The antibody Fv covered a largely helical, acidic face of the acyl carrier protein from Phaeodactylum tricornutum, where aspartates and glutamates surround an exposed strip of leucine, valine, methionine and alanine.

Target sequence: MKDNFTRLQSIVGKQLGIDPSKVKLESDFGRELGADSLDVVELVMAIEDEFEVNIEDQSASQIATVQDVLNYLERN

Starting Fv: VH: QVQLQESGPGLVKPSETLSLTCTVSGFLSIKSLWHWVRQAPGKGLEWLGVISSEGFTAYNTPFTSRLTISVDTSKNQFSLKLSSVTAADTAVYYCARTGKPGIRHWGQGTLVTVSS VL: EIVLTQSPDFQSVTPKEKVTITCRASQSSYLPVHWYQQKPDQSPKLLIKHTSTRMSGIPSRFSGSGSGTDFTLTINSLEAEDAATYYCQQSDNSLYTFGQGTKLEIK

Backbone model:
């Protein structure tokens, strides 16, 4: 089974229409990957769907980077 | 399960503003996007725009000058206003929701006719 | 801005036969497509997310594939209840686009 980072790269690539290999741990969804506020909402939806987790609204609003998502998945 | 219901006038005169409201059963989560989609008689689906519960919007390019989508979280509603309508705006209008990837919840649709 | 073009626009099909519907994006990308079914006088229903993942409750005769600019919805053994119009859809930077639709009728 693919690790969480590889799975996350795939999700981000599909949601933002970019090459998954360009998605790095430190990548900021807005500043570096071009996601606007709506794209981030869609990205959270896709993450919840893929990893079968429920990201509470408060936690979802604090997500800015790929690493933030991985940290959330490790805690939960 | 989330349910959506469109409401508003079924008849609008040319040059006036088409106004619809979608009432959502349940909470307008910030993890959801709220869409308007229309379908002219015998034609395909046409996406109009989307709004988040926080009020961020995106509109289909041909509609950017005429379309306003708004949200009222206290009433669990979001709304559409389309100005300067013509007969070409006659369609069934759907409100819809994305809460996970794909547009998964749809209202029943309401026919709006633009006619003198 | 992405334009999605479906083929064919219309097809009359014999039950039990295989049907292939194509969706061509005007730009090559890593974006997936979603497929919807709409029966007469009903709201659309999501069939397949992310190009190839069937939604819960969708019969296994439906499948999707593709990448880049070319995507396909396949119905391997058409049943009478599959008479409907089918739409592909992509979103890019929160702008959503539907294909023009493919209407299937049963002979």
């Amino acid at each position: 089974m693919k690790d969480n980072f590889t799975r996350l790269q795939s999700i981000v690539g599909k949601q933002l229409g970019i090459d998954p290999s360009k998605v790095k741990l430190e990548s900021d969804f807005g500043r570096e990957l071009g996601a606007d506020s709506l794209d981030v909402v869609e990205l959270v939806m896709a993450i919840e769907d893929e990893f079968e987790v429920n990201i509470e609204d408060q936690s979802a609003s604090q997500i800015a980077t790929v690493q933030d998502v991985l940290n959330y998945l490790e805690r939960n | 399960q989330v349910q959506l219901q469109e409401s508003g006038p079924g008849l609008v005169k040319p040059s006036e503003t088409l106004s619809l409201t979608c009432t959502v059963s349940g909470f307008l989560s910030i993890k959801s996007l709220w869409h308007w989609v229309r379908q002219a008689p015998g034609k395909g689906l046409e996406w109009l725009g989307v709004i988040s519960s926080e009020g961020f919007t995106a509109y289909n390019t041909p509609f950017t000058s005429r379309l306003t989508i708004s949200v009222d979280t206290s009433k669990n509603q979001f709304s559409l206003k389309l100005s300067s309508v013509t007969a070409a705006d006659t369609a069934v209008y759907y409100c819809a929701r994305t809460g996970k990837p794909g547009i998964r919840h749809w209202g029943q649709g309401t026919l709006v006719t633009v006619s003198s | 801005e992405i334009v999605l073009t479906q083929s064919p626009d219309f097809q009359s099909v014999t039950p039990k036969e295989k049907v292939t519907i194509t969706c061509r994006a005007s730009q090559s990308s890593y974006l997936p497509v979603h497929w919807y079914q709409q029966k007469p006088d009903q709201s659309p229903k999501l069939l397949i997310k992310h190009t190839s993942t069937r939604m819960s409750g969708i019969p296994s005769r439906f499948s999707g594939s593709g990448s880049g600019t070319d995507f396909t919805l396949t119905i391997n053994s058409l049943e009478a209840e599959d008479a409907a119009t089918y739409y592909c859809q992509q979103s890019d930077n929160s702008l959503y686009t539907f294909g023009q639709g493919t209407k299937l009728e049963i002979k």

All structures and effects here came from computational prediction, and none was confirmed by experiment. Numbering is sequential along each chain and follows no antibody scheme. Binder residues are marked VH or VL; all others belong to the target.

The first mutant changed three positions in CDR-H3: VH threonine 98 to valine, VH proline 101 to threonine and VH glycine 102 to threonine. It was predicted to bind far worse than the starting Fv. VH Thr98 had rested on target Met45 and VH Pro101 on Met45, Ala46 and Asp49, while VH Gly102 had no consistent partner. The mutant could not be placed reliably on the target, and no single mutation could be blamed.

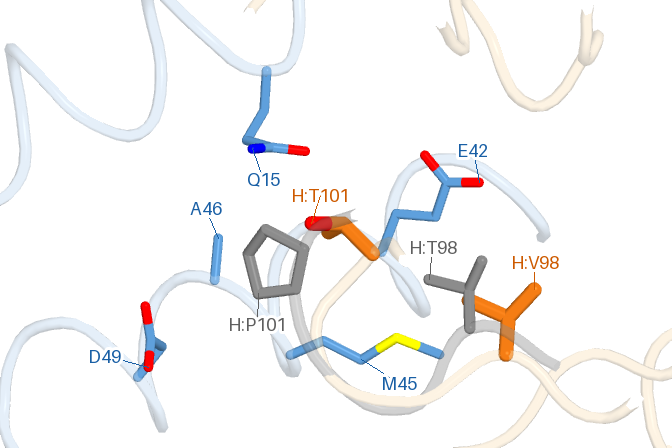
VH proline 101 to threonine and VH threonine 98 to valine, with old side chains in gray, new ones in orange and target residues, including Met45, Ala46 and Asp49, in blue. These views use one predicted model apiece and draw its polar contacts as dashes; the discussion ignores those that don't recur across predictions.

VH proline 101 to asparagine, made alone, was expected to reduce affinity sharply. Again there was no trustworthy model of the complex. Proline both restrains a loop and offers a nonpolar ring, and a flexible, polar asparagine probably supplied neither the shape nor the surface suited to target Met45 and Ala46.

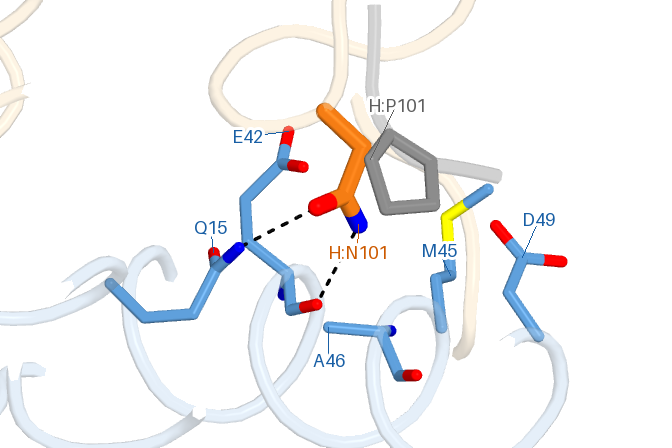
VH proline 101 to asparagine, shown with target Met45, Ala46 and Asp49.

With VL asparagine 93 to histidine, in CDR-L3, the Fv was predicted to bind more tightly. The asparagine had only grazed target Gly34, Asp36 and Asp39, whereas the histidine hydrogen-bonded to the Gly34 backbone and lay against Asp39. Its larger ring seemed to close a gap. VL Ser94 also traded a hydrogen bond to Asp39 for one to Glu42, and VH Lys100 met Asp49. This mutant became the parent sequence, the best design so far and the base for further mutations.

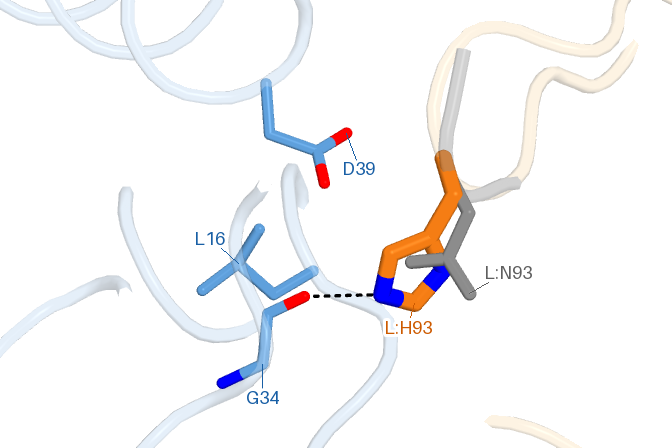
VL asparagine 93 to histidine beside target Leu16, Gly34 and Asp39.

The next mutant combined VH serine 32 to isoleucine, VH phenylalanine 56 to tyrosine and VL tyrosine 30 to leucine, and was expected to be a weaker binder. In CDR-L1, VL Tyr30 had covered target Gly17 through Pro20 and hydrogen-bonded to Asp19; leucine lost that bond and the contact with Pro20. VH Ile32 stayed marginal and VH Tyr56 kept the same partners. Despite some new contacts elsewhere, VH Leu33 left Met45 and VH Pro101 left Met45 and Ala46, so the cost could have arisen in either chain.

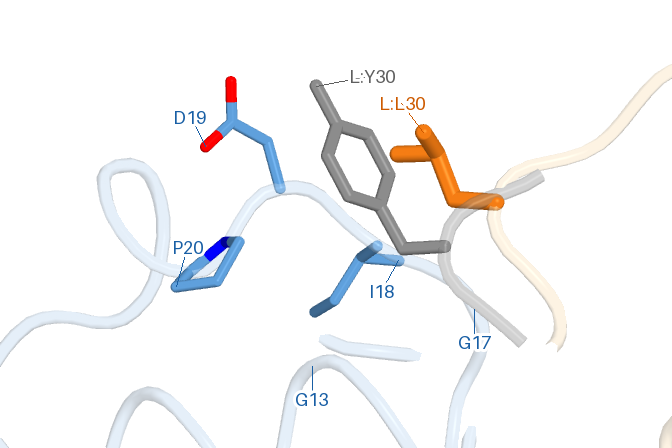
VL tyrosine 30 to leucine along target Gly17, Ile18, Asp19 and Pro20.

VL serine 91 to lysine, in CDR-L3, was expected to enhance affinity. Serine had hardly reached target Glu42. Lysine lay along it, formed salt bridges with Asp39 and Glu42, and hydrogen-bonded to the Gln15 backbone. A long, positive side chain appeared well matched to these neighbouring carboxylates. Nearby hydrogen bonds rearranged: VL His93 moved from Gly34 to Asp39, VL Ser94 moved from Glu42 to Asp36, and VL His50 engaged Gln15. The mutation joined the parent sequence.

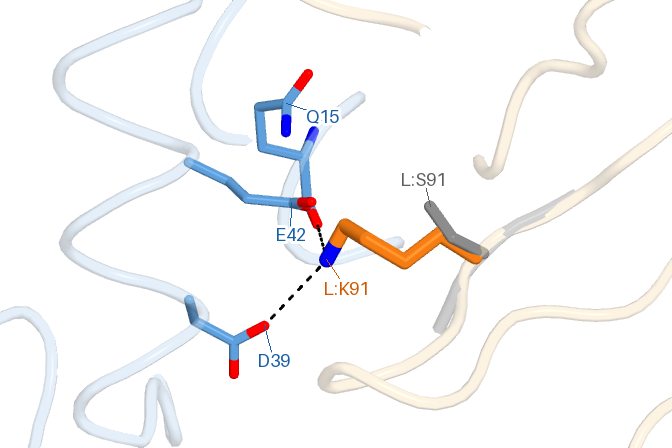
VL serine 91 to lysine among target Gln15, Asp39 and Glu42.

A mutant carrying VH lysine 31 to arginine, VH leucine 33 to methionine and VL histidine 93 to isoleucine was predicted to bind about as well as the parent sequence. In CDR-H1, VH Arg31 kept the salt bridge to target Glu48 and added one to Asp57 but lost the hydrogen bond to Asn54, while VH Met33 extended to Leu38. VL Ile93 touched Asp39 without hydrogen-bonding, and VH Thr98 and VH Pro101 came off Met45. Gains and losses may have cancelled, and the mutations were not kept.

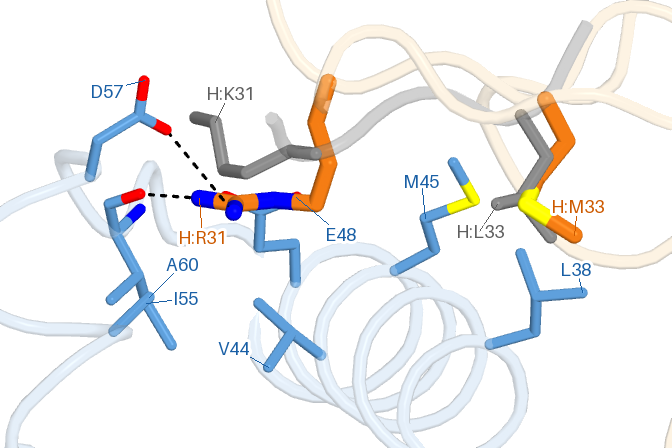
VH lysine 31 to arginine and VH leucine 33 to methionine, with target Leu38, Met45, Glu48 and Asp57.

Together, VH threonine 98 to tryptophan, VH glycine 99 to leucine and VL proline 32 to tyrosine were expected to give a much weaker binder. The tryptophan exchanged target Met45 for packing and a hydrogen bond at Glu42. VH Leu99 merely brushed Met45, and VL Tyr32 stayed on Lys14. VH Pro101 lost Met45 and Ala46, suggesting that the added bulk displaced CDR-H3 from the nonpolar strip.

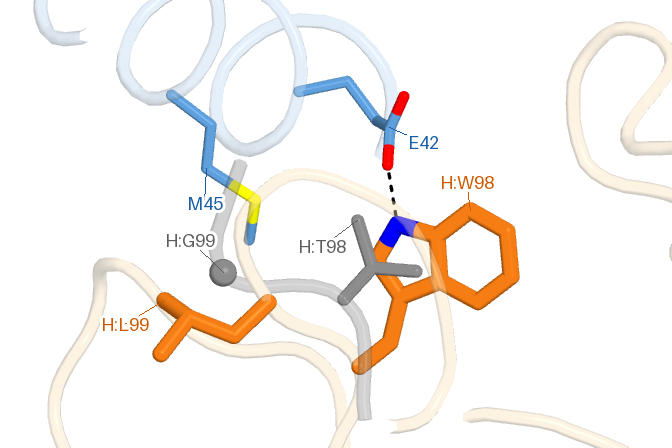
VH threonine 98 to tryptophan and VH glycine 99 to leucine near target Glu42 and Met45.

VH phenylalanine 56 to tyrosine, now on its own, left predicted affinity essentially unchanged. Either ring at this CDR-H2 position sat on target Ser37 and Leu38, and the added hydroxyl found no partner. This made it an unlikely sole cause of the earlier triple mutant's decline.

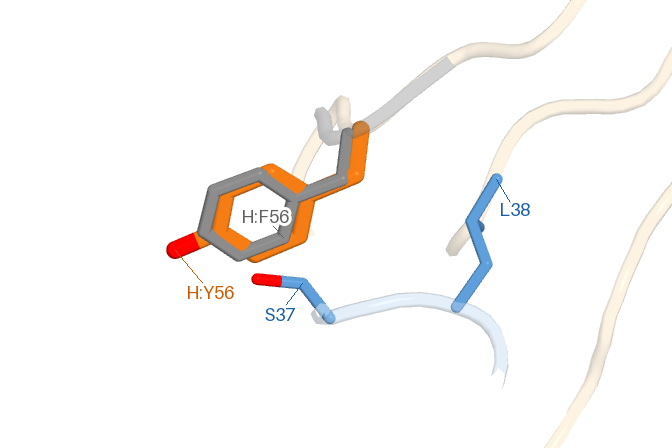
VH phenylalanine 56 to tyrosine against target Ser37 and Leu38.

Changing VH phenylalanine 56 to tryptophan was likewise expected to have little effect on affinity. The larger ring reached only the same target residues, Ser37 and Leu38, so extra aromatic surface apparently had little more to cover. The parent sequence retained phenylalanine.

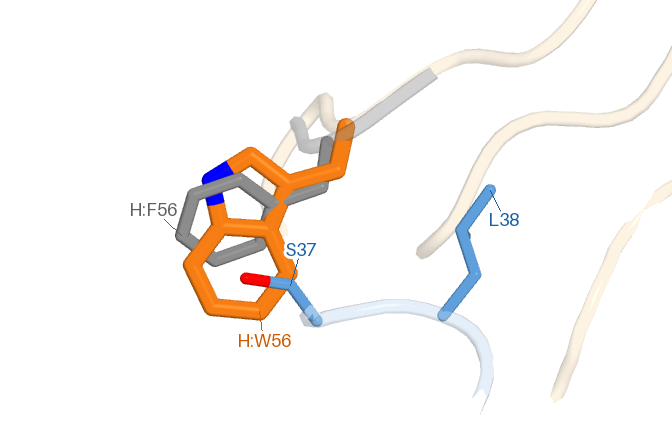
VH phenylalanine 56 to tryptophan against target Ser37 and Leu38.

The mutant with VL lysine 91 to glutamate was predicted to bind more weakly. The salt bridges to target Asp39 and Glu42 and the hydrogen bond to Gln15 disappeared, leaving a negative charge close to Glu42. VL His93 and VL Ser94 also lost their bonds to Asp39 and Asp36. Alongside the serine comparison, this pointed to positive charge as the useful feature here.

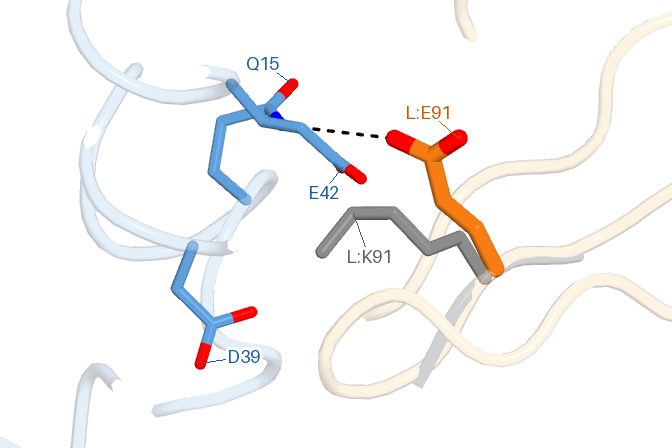
VL lysine 91 to glutamate among target Gln15, Asp39 and Glu42.

VH proline 101 to aspartate was expected to reduce affinity. Packing against target Met45, Ala46 and Asp49 gave way to a carboxylate near Asp49, and CDR-H1 loosened from Val44, Met45 and Ile55. Repulsion may have contributed, but neutral asparagine had also fared badly, so loss of the proline itself was the likelier common cause.

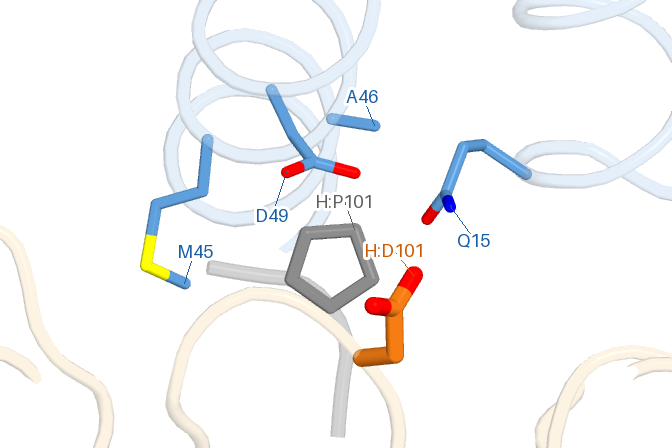
VH proline 101 to aspartate beside target Met45, Ala46 and Asp49.

Another mutant brought together VH phenylalanine 56 to histidine, VH glycine 99 to aspartate and VL methionine 55 to leucine, and was predicted to bind better. The contacts did not explain why. VH His56 stayed on target Ser37 and Leu38, VH Asp99 scarcely met Met45, and VL Leu55 in CDR-L2, like the methionine, made no lasting contact. CDR-H1 even shed packing against Val44, Met45 and Ile55. All three mutations entered the parent sequence, with their separate contributions unknown.

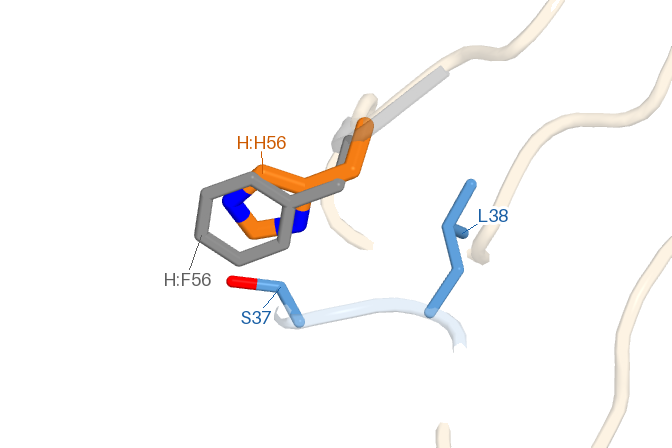
VH phenylalanine 56 to histidine next to target Ser37 and Leu38.

With VH lysine 31 to arginine, VH leucine 33 to lysine and VH alanine 58 to lysine, the Fv was expected to be neither a stronger nor a weaker binder. New salt bridges linked VH Arg31 to target Asp57, VH Lys33 to Glu42 and VH Lys58 to Asp36. However, VL Lys91 lost its own to Asp39 and Glu42. The added positive charges may have competed for an acidic patch that was already served, and they were not carried forward.

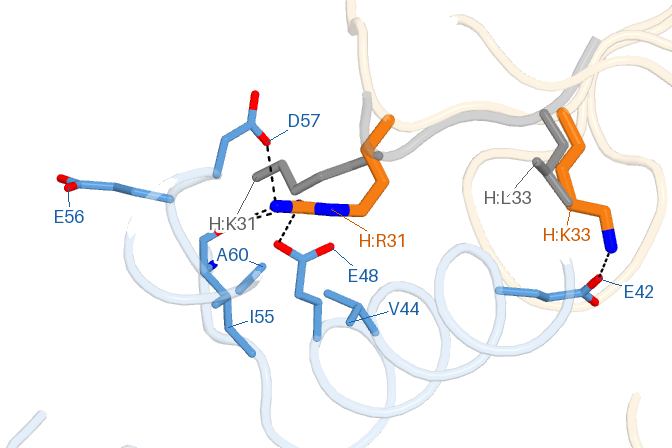
VH lysine 31 to arginine and VH leucine 33 to lysine, with target Glu42, Glu48 and Asp57.

The combination of VH histidine 56 to threonine, VH glycine 102 to phenylalanine and VL histidine 93 to glycine was predicted to bind much more weakly. VH Thr56 hydrogen-bonded to target Ser37 and kept Leu38, but VL Gly93 gave up the bond to Asp39. VH Phe102 found no steady partner, while VH Lys100 left Asp49 and VH Pro101 left Ala46 and Asp49. Replacing the glycine may have distorted CDR-H3, though this was not tested separately.

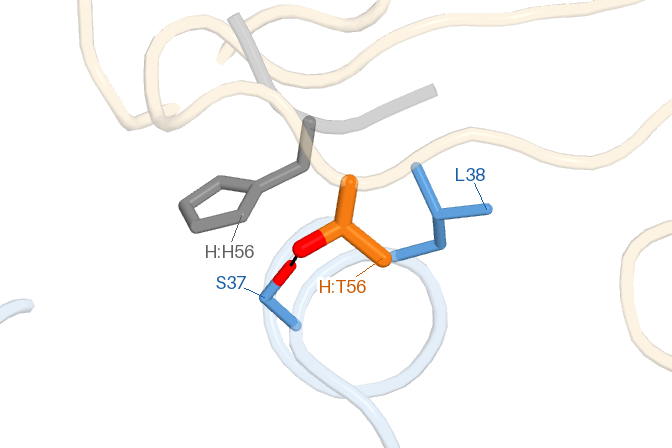
VH histidine 56 to threonine next to target Ser37 and Leu38.

VL tyrosine 30 to alanine was expected to make the Fv a weaker binder. Alanine retained only target Gly17, losing Ile18, Pro20 and both the packing and the hydrogen bond at Asp19. With no other contacts changing, the broad ring and its hydroxyl seemed to matter in their own right, consistent with the earlier leucine-containing mutant.

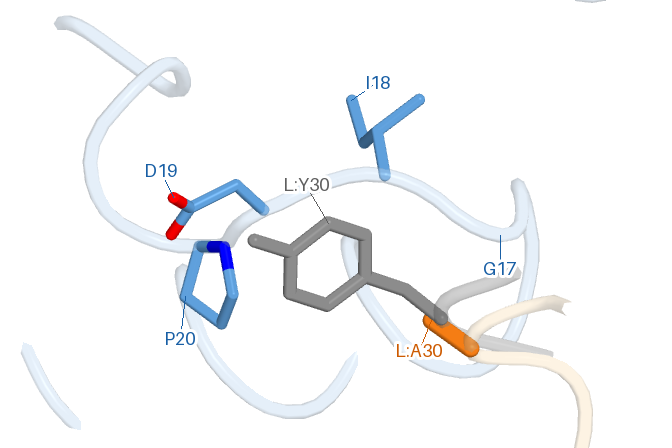
VL tyrosine 30 to alanine along target Gly17, Ile18, Asp19 and Pro20.

After the mutation of VL histidine 93 to tyrosine, predicted affinity stayed about level. Tyrosine lost the hydrogen bond to target Asp39 and only skimmed that residue and Gly34. Elsewhere VH Lys31 gained Ala60 and VH Lys100 lost Asp49. The histidine's hydrogen bond therefore seemed dispensable in this background, although the parent sequence kept it.

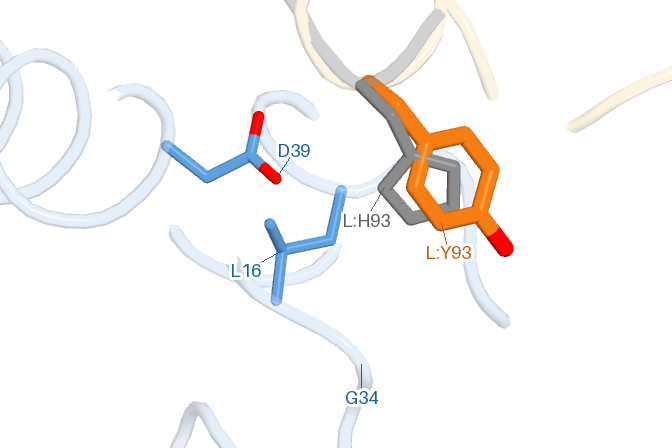
VL histidine 93 to tyrosine beside target Leu16, Gly34 and Asp39.

A mutant with VH histidine 56 to asparagine, VL leucine 31 to glycine and VL histidine 93 to asparagine was predicted to bind far worse. VH Asn56 added a hydrogen bond to target Ser37, and VL Asn93 hardly reached Asp39. VL Gly31 replaced packing on Gly17 with a backbone hydrogen bond to Lys14, while VL Tyr30 lost its bond to Asp19 and VL Pro32 came off Lys14. A shift of CDR-L1 was one plausible cause.

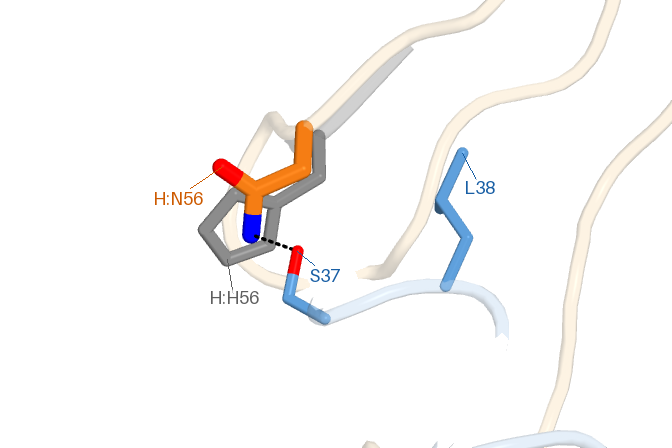
VH histidine 56 to asparagine next to target Ser37 and Leu38.

VH histidine 56 to glutamine, VH lysine 100 to tyrosine and VL proline 32 to aspartate were jointly expected to reduce affinity greatly. VH Gln56 held target Leu38 but not Ser37, and VH Tyr100 abandoned Asp49 for a glancing contact with Met45. VL Asp32 remained on Lys14 without forming a salt bridge, and VL His50 lost Lys14 and Gln15. Removing a positive charge and adding a negative one probably suited this acidic surface poorly, though losing the proline could also have mattered.

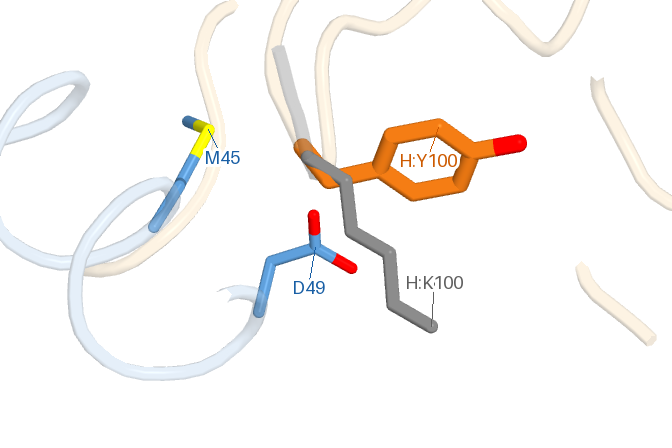
VH lysine 100 to tyrosine near target Met45 and Asp49.

The best design overall carried VL asparagine 93 to histidine, VL serine 91 to lysine, VH phenylalanine 56 to histidine, VH glycine 99 to aspartate and VL methionine 55 to leucine. It was predicted to bind far more tightly than the starting Fv, with a confidently modelled interface.

Final Fv: VH: QVQLQESGPGLVKPSETLSLTCTVSGFLSIKSLWHWVRQAPGKGLEWLGVISSEGHTAYNTPFTSRLTISVDTSKNQFSLKLSSVTAADTAVYYCARTDKPGIRHWGQGTLVTVSS VL: EIVLTQSPDFQSVTPKEKVTITCRASQSSYLPVHWYQQKPDQSPKLLIKHTSTRLSGIPSRFSGSGSGTDFTLTINSLEAEDAATYYCQQKDHSLYTFGQGTKLEIK

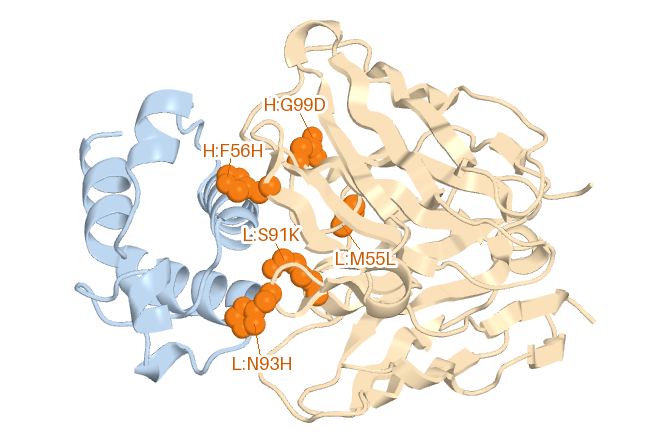
The whole final complex, with the target in pale blue, the binder in pale orange and side chains that differ from the start as orange spheres.

The predictions favored well-placed positive charge against this target, most clearly a lysine at VL 91 between target Asp39 and Glu42. VH Lys31 paired with Glu48, and VL Lys49 and VH Lys100 met Asp49, though none of these was tested alone. They also favored proline at VH 101 against Ala46 and Asp49, and tyrosine at VL 30 across Gly17 to Pro20. At VL 93, histidine was preferred to asparagine, and tyrosine served about equally. VH 56 accepted several aromatic rings over Ser37 and Leu38, with histidine arriving in a favorable group alongside VH Asp99 and VL Leu55.

The predictions disfavored acidic side chains at VL 91 or VH 101 and a trimmed side chain at VL 30. Combinations that put bulky residues into CDR-H3 or replaced VL Leu31 or VL Pro32 also fared poorly, and extra salt bridges brought no predicted gain when existing ones were lost in exchange.